# Mutating a helical minibinder against a VapC toxin

The binder covers a mostly helical surface of a type II toxin-antitoxin system VapC family toxin from Actinomycetota, where hydrophobic side chains lie among acidic ones. All structures and outcomes here are computed predictions, untested by experiment.

Target sequence: MRLLVDTQVLIWEVLDPARLSPAASAAIDREIEDQEPLGVSAFSLVEIAYAVEKASNPMTSLDRDRILLLLRDAEAPFEVLPVDMAVAAQVGRVPRSANADPGDRIIVATVEVHGLGLISADRKIPGMTKQEVIW

Starting binder, 85 residues: PSEEQRKLFKRAAEVLAFGKRAVKNATPEGLAELEKLHKEVAGAFKALAEKNKGDPDDVYYLQVHAGVFDYKAGLSMRLTRRKLQ

A model of the two together, with the target as the first chain:
């Protein structure tokens, strides 16, 4: 495992891959060809649950359940990483980005603990970590 | 589950087993066949959902699986194109 995808990149990869940048798409393809799993934080599942529950423009339950089933599929290129004690302890060492929610710090803490690069379109993330951020 | 559903899930499991070998061997021919098989299984889930449209729970369940196989067909296509380059 060399790269983690954030929640939005996971959603786009599964549901609308045309929205990925050329660099993000190429990085995902390289990991898949090399048979390296793409990391996904367990917190992304929480964020997807909130996306279904939004008052405005919610994600459909069908799209949620497709993503959830894919995360368990043996052919799918994803591996879910827990928000364990090591990750939770690391959150406090991650700088807060402007207008960031706790989710950004959890994702960054995860890539730092596991020594991973991150695929993210969020412009605030590169300033929060020394890890490579691809977009 | 109906006899048609059981046959479809058995076929999906056979495609999964083939897919594991096809990705490991990574030949252009094997990856192209895997793409075709994923598309066929996705289509079969969609067709069965349409046949069962009087049962919303069956339609939902079958459409979840159809979407998973649509994604895997797209994945196989990307792998096939990369190997041919």

The binder's third helix makes most of the contacts, running from the target's Leu62 and Asp65, past Leu69 and Leu70, to Ile32 and Glu33. Each design mutates the working design, the best so far, which is initially the starting binder.

## Design 1: L34R/V64N/L79Y

The binder's Leu34, in helix 2, grazes target Glu75. In helix 3, Val64 rests on target Leu62, Asp65, Arg66 and Leu69, and Leu79 on target Ile32 and Glu33. This variant is predicted to bind far more loosely than the working design.

Arg34 finds no steady partner, Asn64 keeps only the two leucines, and Tyr79 meets target Ile32 and Gln35. A polar amide among leucines may be costly, but any of the mutations could be responsible.

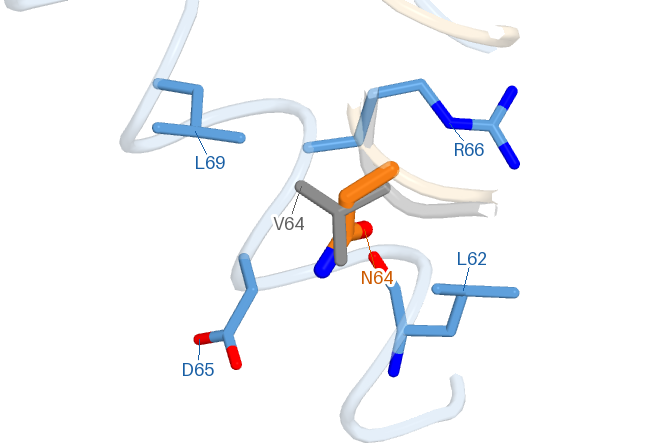
V64N beside target Leu62, Asp65, Arg66 and Leu69, with the old side chain gray, the new one orange and target residues blue. Dashes in these pictures mark polar contacts in a single prediction; only those that persist from model to model count as bonds in the text.

## Design 2: G30A

The binder's Gly30, in helix 2, has no steady target contact. The variant's predicted binding is on par with the working design's. Alanine generally suits a helix better than glycine, but it makes no contact either, and the mutation is not kept.

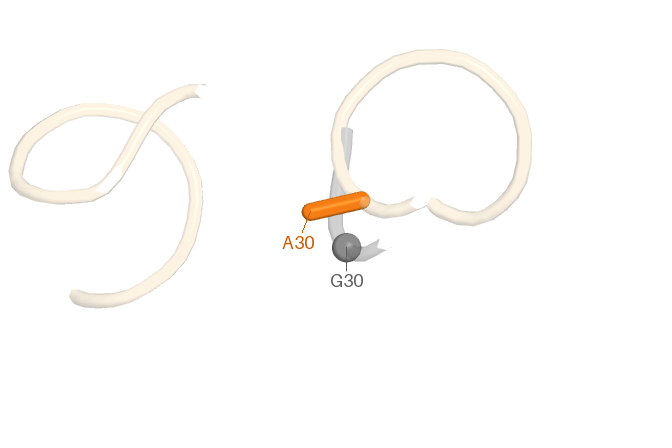
G30A, with no target residue close enough to draw.

## Design 3: V68E

The binder's Val68, in helix 3, lies against target Leu69 and Leu70. The substitution is predicted to be neutral for affinity. Glu68 retains Leu69 but brings its negative charge near target Asp73. The contacts do not explain why this is tolerated, and valine stays.

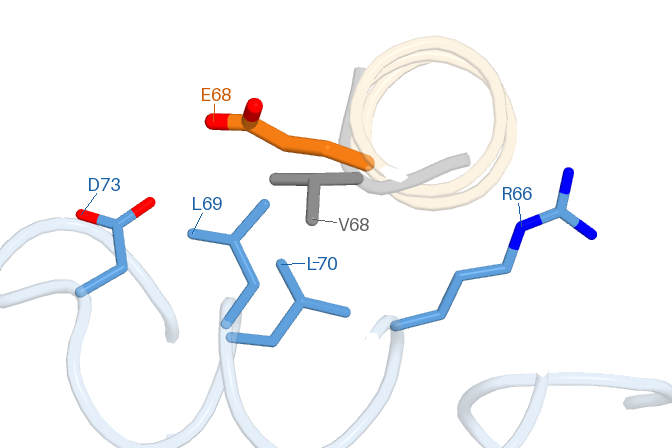
V68E with target Arg66, Leu69, Leu70 and Asp73.

## Design 4: P28K/Y60H/K72L

The binder's Pro28, in helix 2, lacks target contacts. In helix 3, Tyr60 touches target Ser61, Leu62 and Asp65, hydrogen bonding to Asp65 and the Ser61 backbone, while Lys72 forms salt bridges with target Asp73 and Glu75. Predicted binding is indistinguishable from the working design's.

Lys28 makes no contact, His60 preserves the bond to Asp65, and Leu72 trades the salt bridges for target Leu70. Those bridges appear dispensable, though the mutations could offset one another. None is kept.

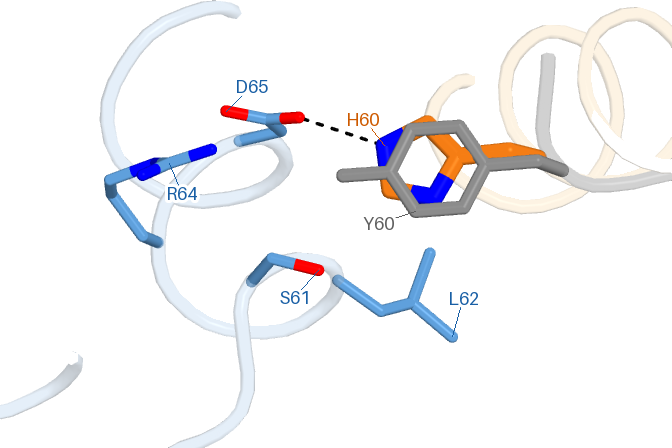
Y60H with target Ser61, Leu62, Arg64 and Asp65.

## Design 5: K72N

The binder's Lys72, paired with target Asp73 and Glu75, now changes alone. In the prediction, the variant performs about as well as the working design, which stands. Asn72 merely brushes target Leu70. Exposed salt bridges often contribute little because water competes for the charges, which may apply here.

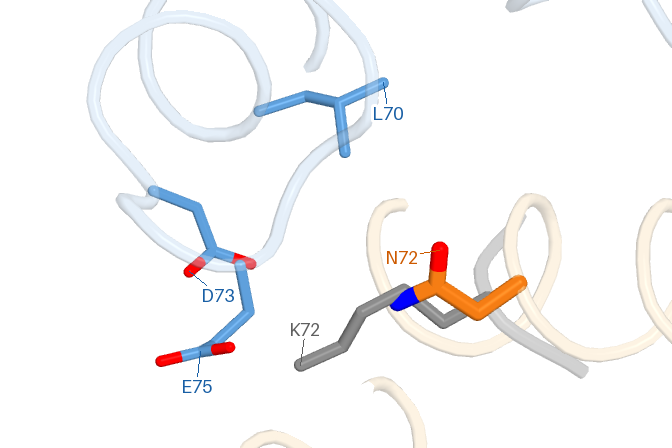
K72N with target Leu70, Asp73 and Glu75.

## Design 6: K24Q/L34P/V64N

The binder's Lys24, in helix 1, grazes target Gln35, Leu34 grazes target Glu75, and Val64 sits among target Leu62, Asp65, Arg66 and Leu69. Together the mutations sharply reduce predicted affinity.

Gln24 hydrogen bonds to Gln35, and Pro34 has no contact. Asn64 leaves both leucines and bonds to the Arg66 backbone. Lost hydrophobic contact is a plausible cause, but so is proline disrupting helix 2.

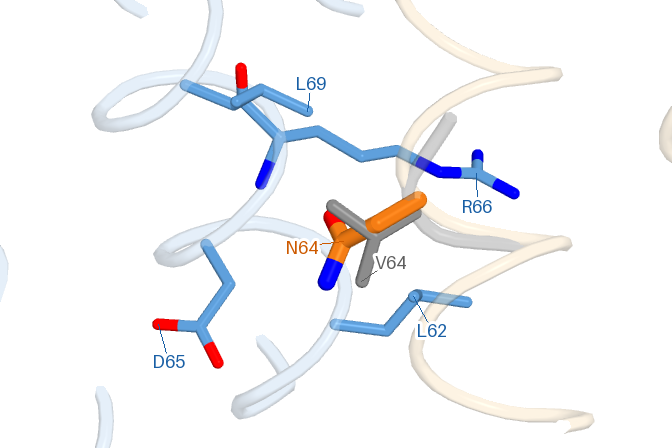
V64N with target Leu62, Asp65, Arg66 and Leu69.

## Design 7: G67T

The binder's Gly67, in helix 3, only just reaches target Arg66. Modelled binding is essentially unchanged. Thr67 leans on Arg66 and hydrogen bonds to it, but the backbone bond from binder Gln63 to that arginine disappears. Gain and loss may cancel, and glycine stays.

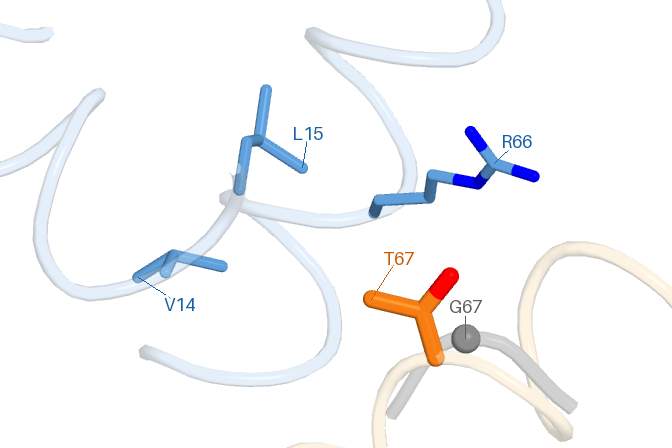
G67T with target Val14, Leu15 and Arg66.

## Design 8: P1M/D58Y/V68R

The binder's terminal Pro1 and helix 3 Asp58 have no steady target contacts, while Val68 touches target Leu69 and Leu70. The variant is predicted to outperform the working design and replaces it, carrying all three mutations forward.

Arg68 retains both leucines and adds a salt bridge to target Asp73, a natural fit for a long aliphatic stem with a positive tip. Met1 and Tyr58 make no contacts, so arginine is the likeliest contributor, although its effect is not isolated.

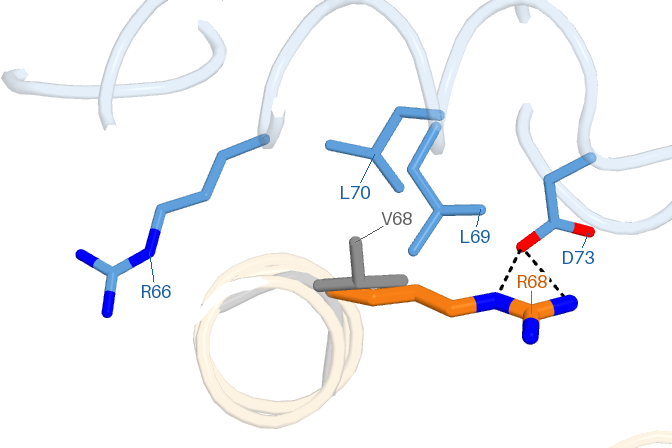
V68R with target Arg66, Leu69, Leu70 and Asp73.

## Design 9: Q63R/V64L/R82K

Along the binder's helix 3, Gln63 touches target Leu62 and hydrogen bonds to target Arg66, and Val64 now contacts target Asp65 and Leu69. Arg82 touches target Asp29 and forms a salt bridge with target Glu33. These substitutions greatly reduce predicted affinity.

Arg63 keeps only a backbone bond to Arg66, Leu64 adds Leu62 and Arg66, and Lys82 shifts its salt bridge to target Asp34. Crowding by leucine or repulsion between the arginines could be responsible.

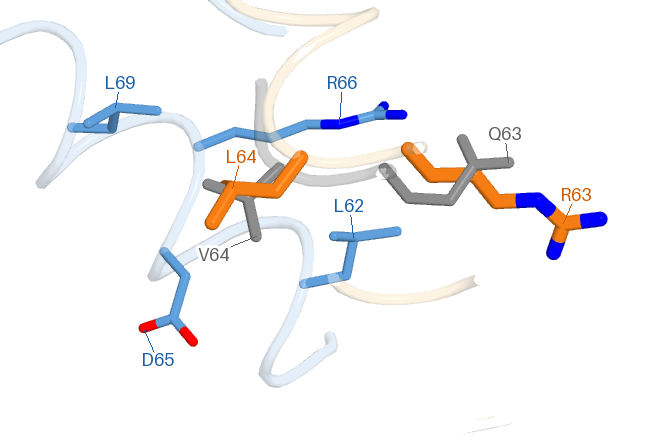
V64L and Q63R with target Leu62, Asp65, Arg66 and Leu69.

## Design 10: K24Y/R68Y/K83R

The binder's Lys24 skims target Gln35, and Lys83, late in helix 3, skims target Glu33. Arg68 lies across target Leu69 and Leu70 and pairs with target Asp73. Predicted binding is much looser than the working design's.

Tyr24 and Arg83 remain marginal, while Tyr68 keeps the same neighbours but replaces the salt bridge with a hydrogen bond. Since glutamate was tolerated here earlier, the rigid ring may matter more than the lost charge, if this position is the cause.

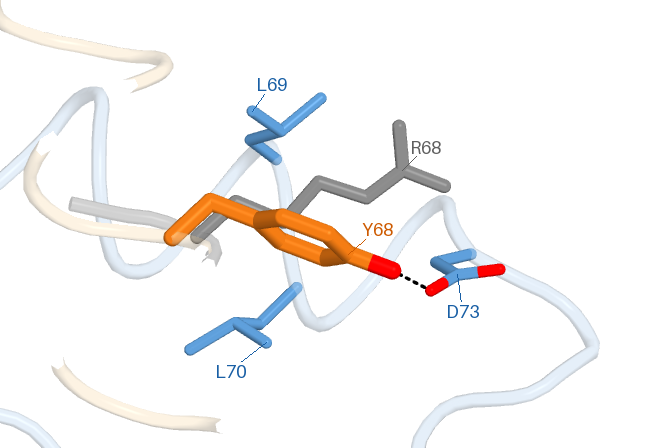
R68Y with target Leu69, Leu70 and Asp73.

## Design 11: Y60H

The binder's Tyr60 now hydrogen bonds to target Asp65 and the backbones of target Ser61 and Leu62. The variant is computed to bind on par with the working design. His60 loses the backbone bonds but still touches Ser61 and Leu62 and bonds to Asp65, suggesting that a smaller polar ring suffices. Tyrosine is retained.

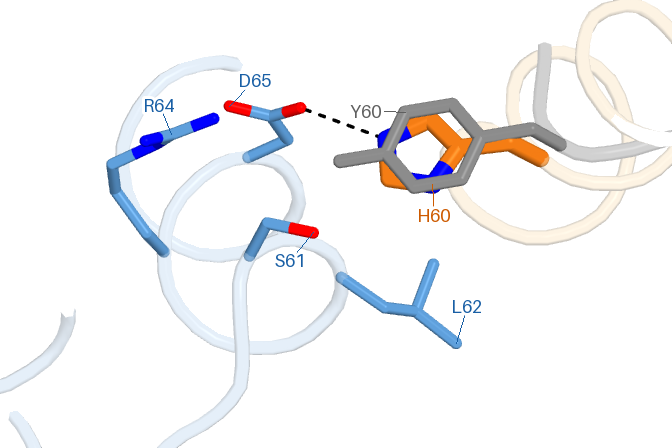
Y60H with target Ser61, Leu62, Arg64 and Asp65.

## Design 12: T27S/K46A/Y60H

The binder's loop residue Thr27 and helix 2 Lys46 have no steady target contacts, whereas Tyr60 engages target Ser61, Leu62 and Asp65. The combination lowers predicted affinity.

His60 makes the same contacts as it does alone, and Ser27 and Ala46 make none. Because Y60H alone is neutral, the other mutations or their combination with it probably account for the loss. The new side chains' contacts do not show how.

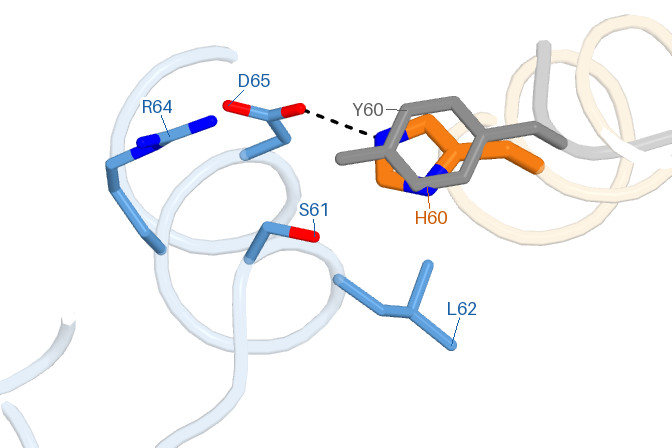
Y60H beside target Ser61, Leu62, Arg64 and Asp65.

## Design 13: L79R

The binder's Leu79 nestles against target Asp29, Ile32 and Glu33. This variant is predicted to bind far more weakly than the working design.

Despite the nearby acids, Arg79 forms no salt bridge and only grazes target Ile32 and Glu75. This single mutation suggests that the site rewards the close fit of a medium-sized hydrophobic side chain over complementary charge.

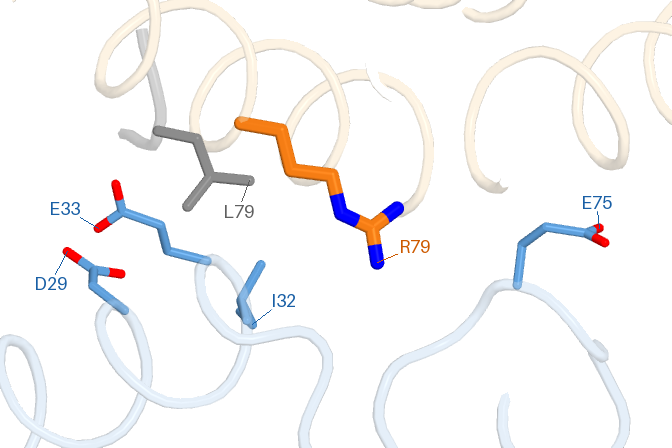
L79R with target Asp29, Ile32, Glu33 and Glu75.

## Design 14: K24S/Y60H/L79W

The binder's Lys24 brushes target Gln35, Tyr60 engages target Ser61, Leu62 and Asp65, and Leu79 contacts target Asp29, Ile32 and Glu33. The variant performs worse than the working design in the prediction.

Ser24 loses contact and His60 behaves as before. Trp79 touches Ile32 and bonds to its backbone but leaves Asp29 and Glu33. The bulky ring may fit less well than leucine, though the other mutations could contribute.

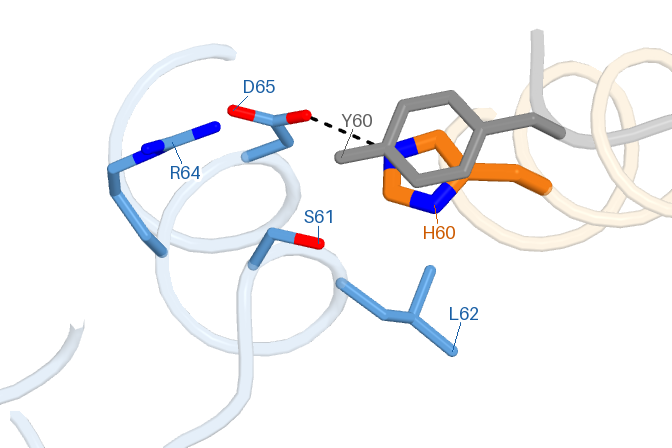
Y60H near target Ser61, Leu62, Arg64 and Asp65.

## Design 15: Y60F/K72P/K83F

The binder's Tyr60 hydrogen bonds to target Ser61, Leu62 and Asp65. Lys72 pairs with target Asp73 and bonds to the target's Glu75 backbone, and Lys83 grazes target Glu33. Predicted affinity falls steeply, and the binder's placement is too uncertain to assign contacts.

Phenylalanine lacks tyrosine's hydroxyl, and proline may kink the main binding helix. Position 72 has tolerated leucine and asparagine, so backbone disruption is a reasonable but unproven explanation.

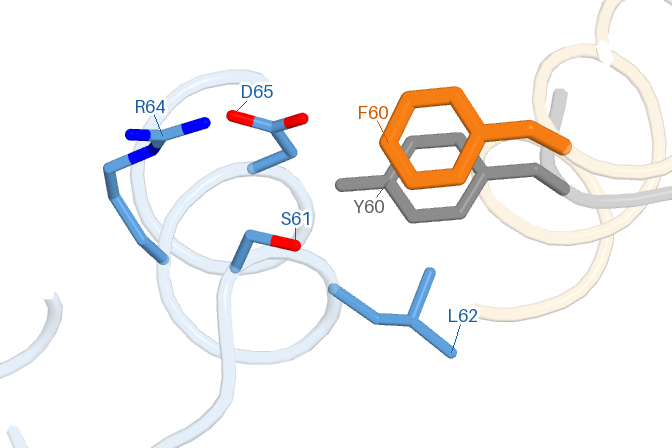
Y60F with target Ser61, Leu62, Arg64 and Asp65.

## Design 16: A66S

The binder's Ala66, in helix 3, has no steady target contact. The variant is predicted to bind more tightly and becomes the working design.

Ser66 makes no contact either. Elsewhere, binder Lys20 and Lys72 gain salt bridges to target Glu75, and Lys72 reaches target Leu70. A small shift of the helix is possible, but the contacts do not establish the cause.

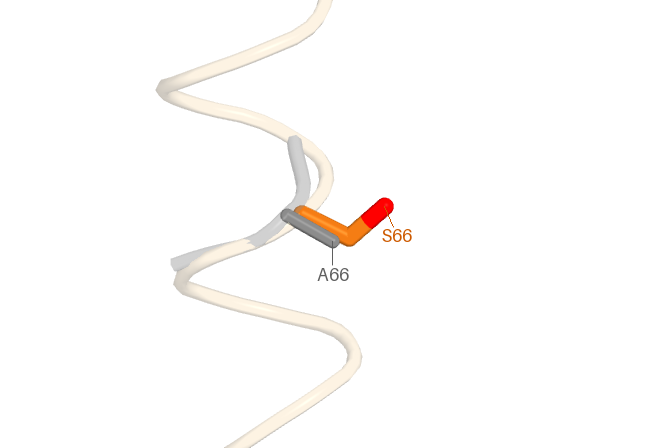
A66S, with no target residue close enough to draw.

## Design 17: K20N/V64D/G67A

The binder's Lys20, in helix 1, pairs with target Glu75. Val64 touches target Asp65 and Leu69, and Gly67 grazes target Arg66. Modelled binding falls far below the working design's.

Asn20 loses contact, Ala67 meets Arg66, and Asp64 keeps only Leu69. Binder Tyr60 also loses its bonds to the target backbone. A carboxylate beside Leu69 and the like-charged Asp65 is a plausible source of the loss.

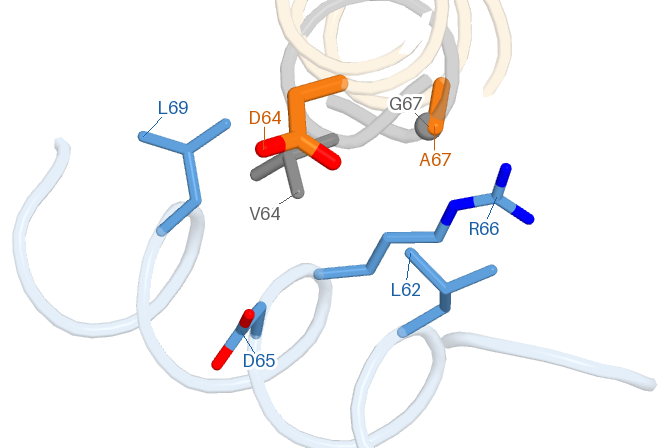
V64D and G67A with target Leu62, Asp65, Arg66 and Leu69.

## Design 18: K20A

The binder's Lys20, with its salt bridge to target Glu75, now changes alone. The substitution is neutral for predicted affinity and is not kept. Ala20 has no contact, so the bridge seems expendable, pointing to V64D or G67A as likelier causes of the loss in design 17.

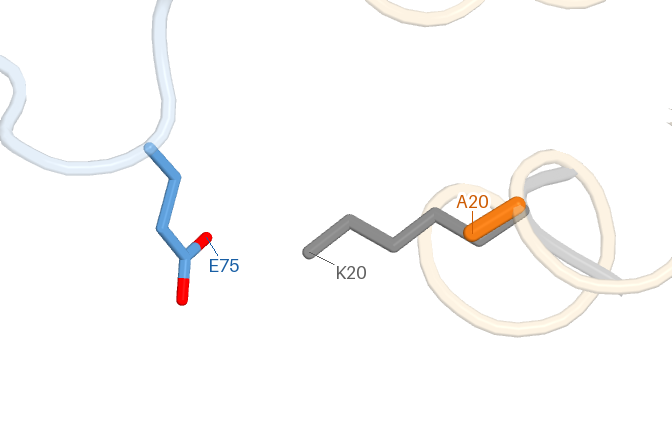
K20A with target Glu75.

## The final design and the target's preferences

The best design overall is design 16, carrying P1M/D58Y/V68R/A66S. It is predicted to bind far better than the starting binder, with a confidently modelled interface.

Final sequence: MSEEQRKLFKRAAEVLAFGKRAVKNATPEGLAELEKLHKEVAGAFKALAEKNKGDPDYVYYLQVHSGRFDYKAGLSMRLTRRKLQ

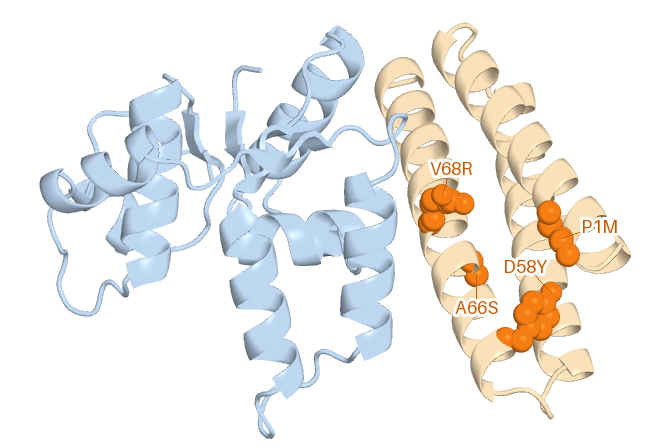
The final complex, with the target pale blue, the binder pale orange and side chains that differ from the start as orange spheres.

The predictions favor an unbroken third helix, with a hydrogen-bonding ring at binder position 60, tyrosine or histidine, facing target Asp65. They favor valine at 64 against target Leu69, since every replacement accompanies a large loss, though always alongside other mutations. Arginine is preferred at 68, where it spans target Leu69, Leu70 and Asp73, although its salt bridge does not persist in the final model. Leucine is preferred at 79, and serine helps at 66 for reasons that remain unclear.

Binder Tyr71 covers target Val14, Leu70, Pro77 and Phe78 and hydrogen bonds to target Glu13. Binder Leu75 meets target Ile32, while binder Arg78 and Arg82 pair with target Asp29. These contacts look chemically well matched, but none is tested by a single mutation.

The salt bridges from binder positions 20 and 72 appear optional. The predictions weigh most clearly against arginine at 79 and, more tentatively, against large rings at 68 or 79, polar or larger side chains at 64, and proline within the helices.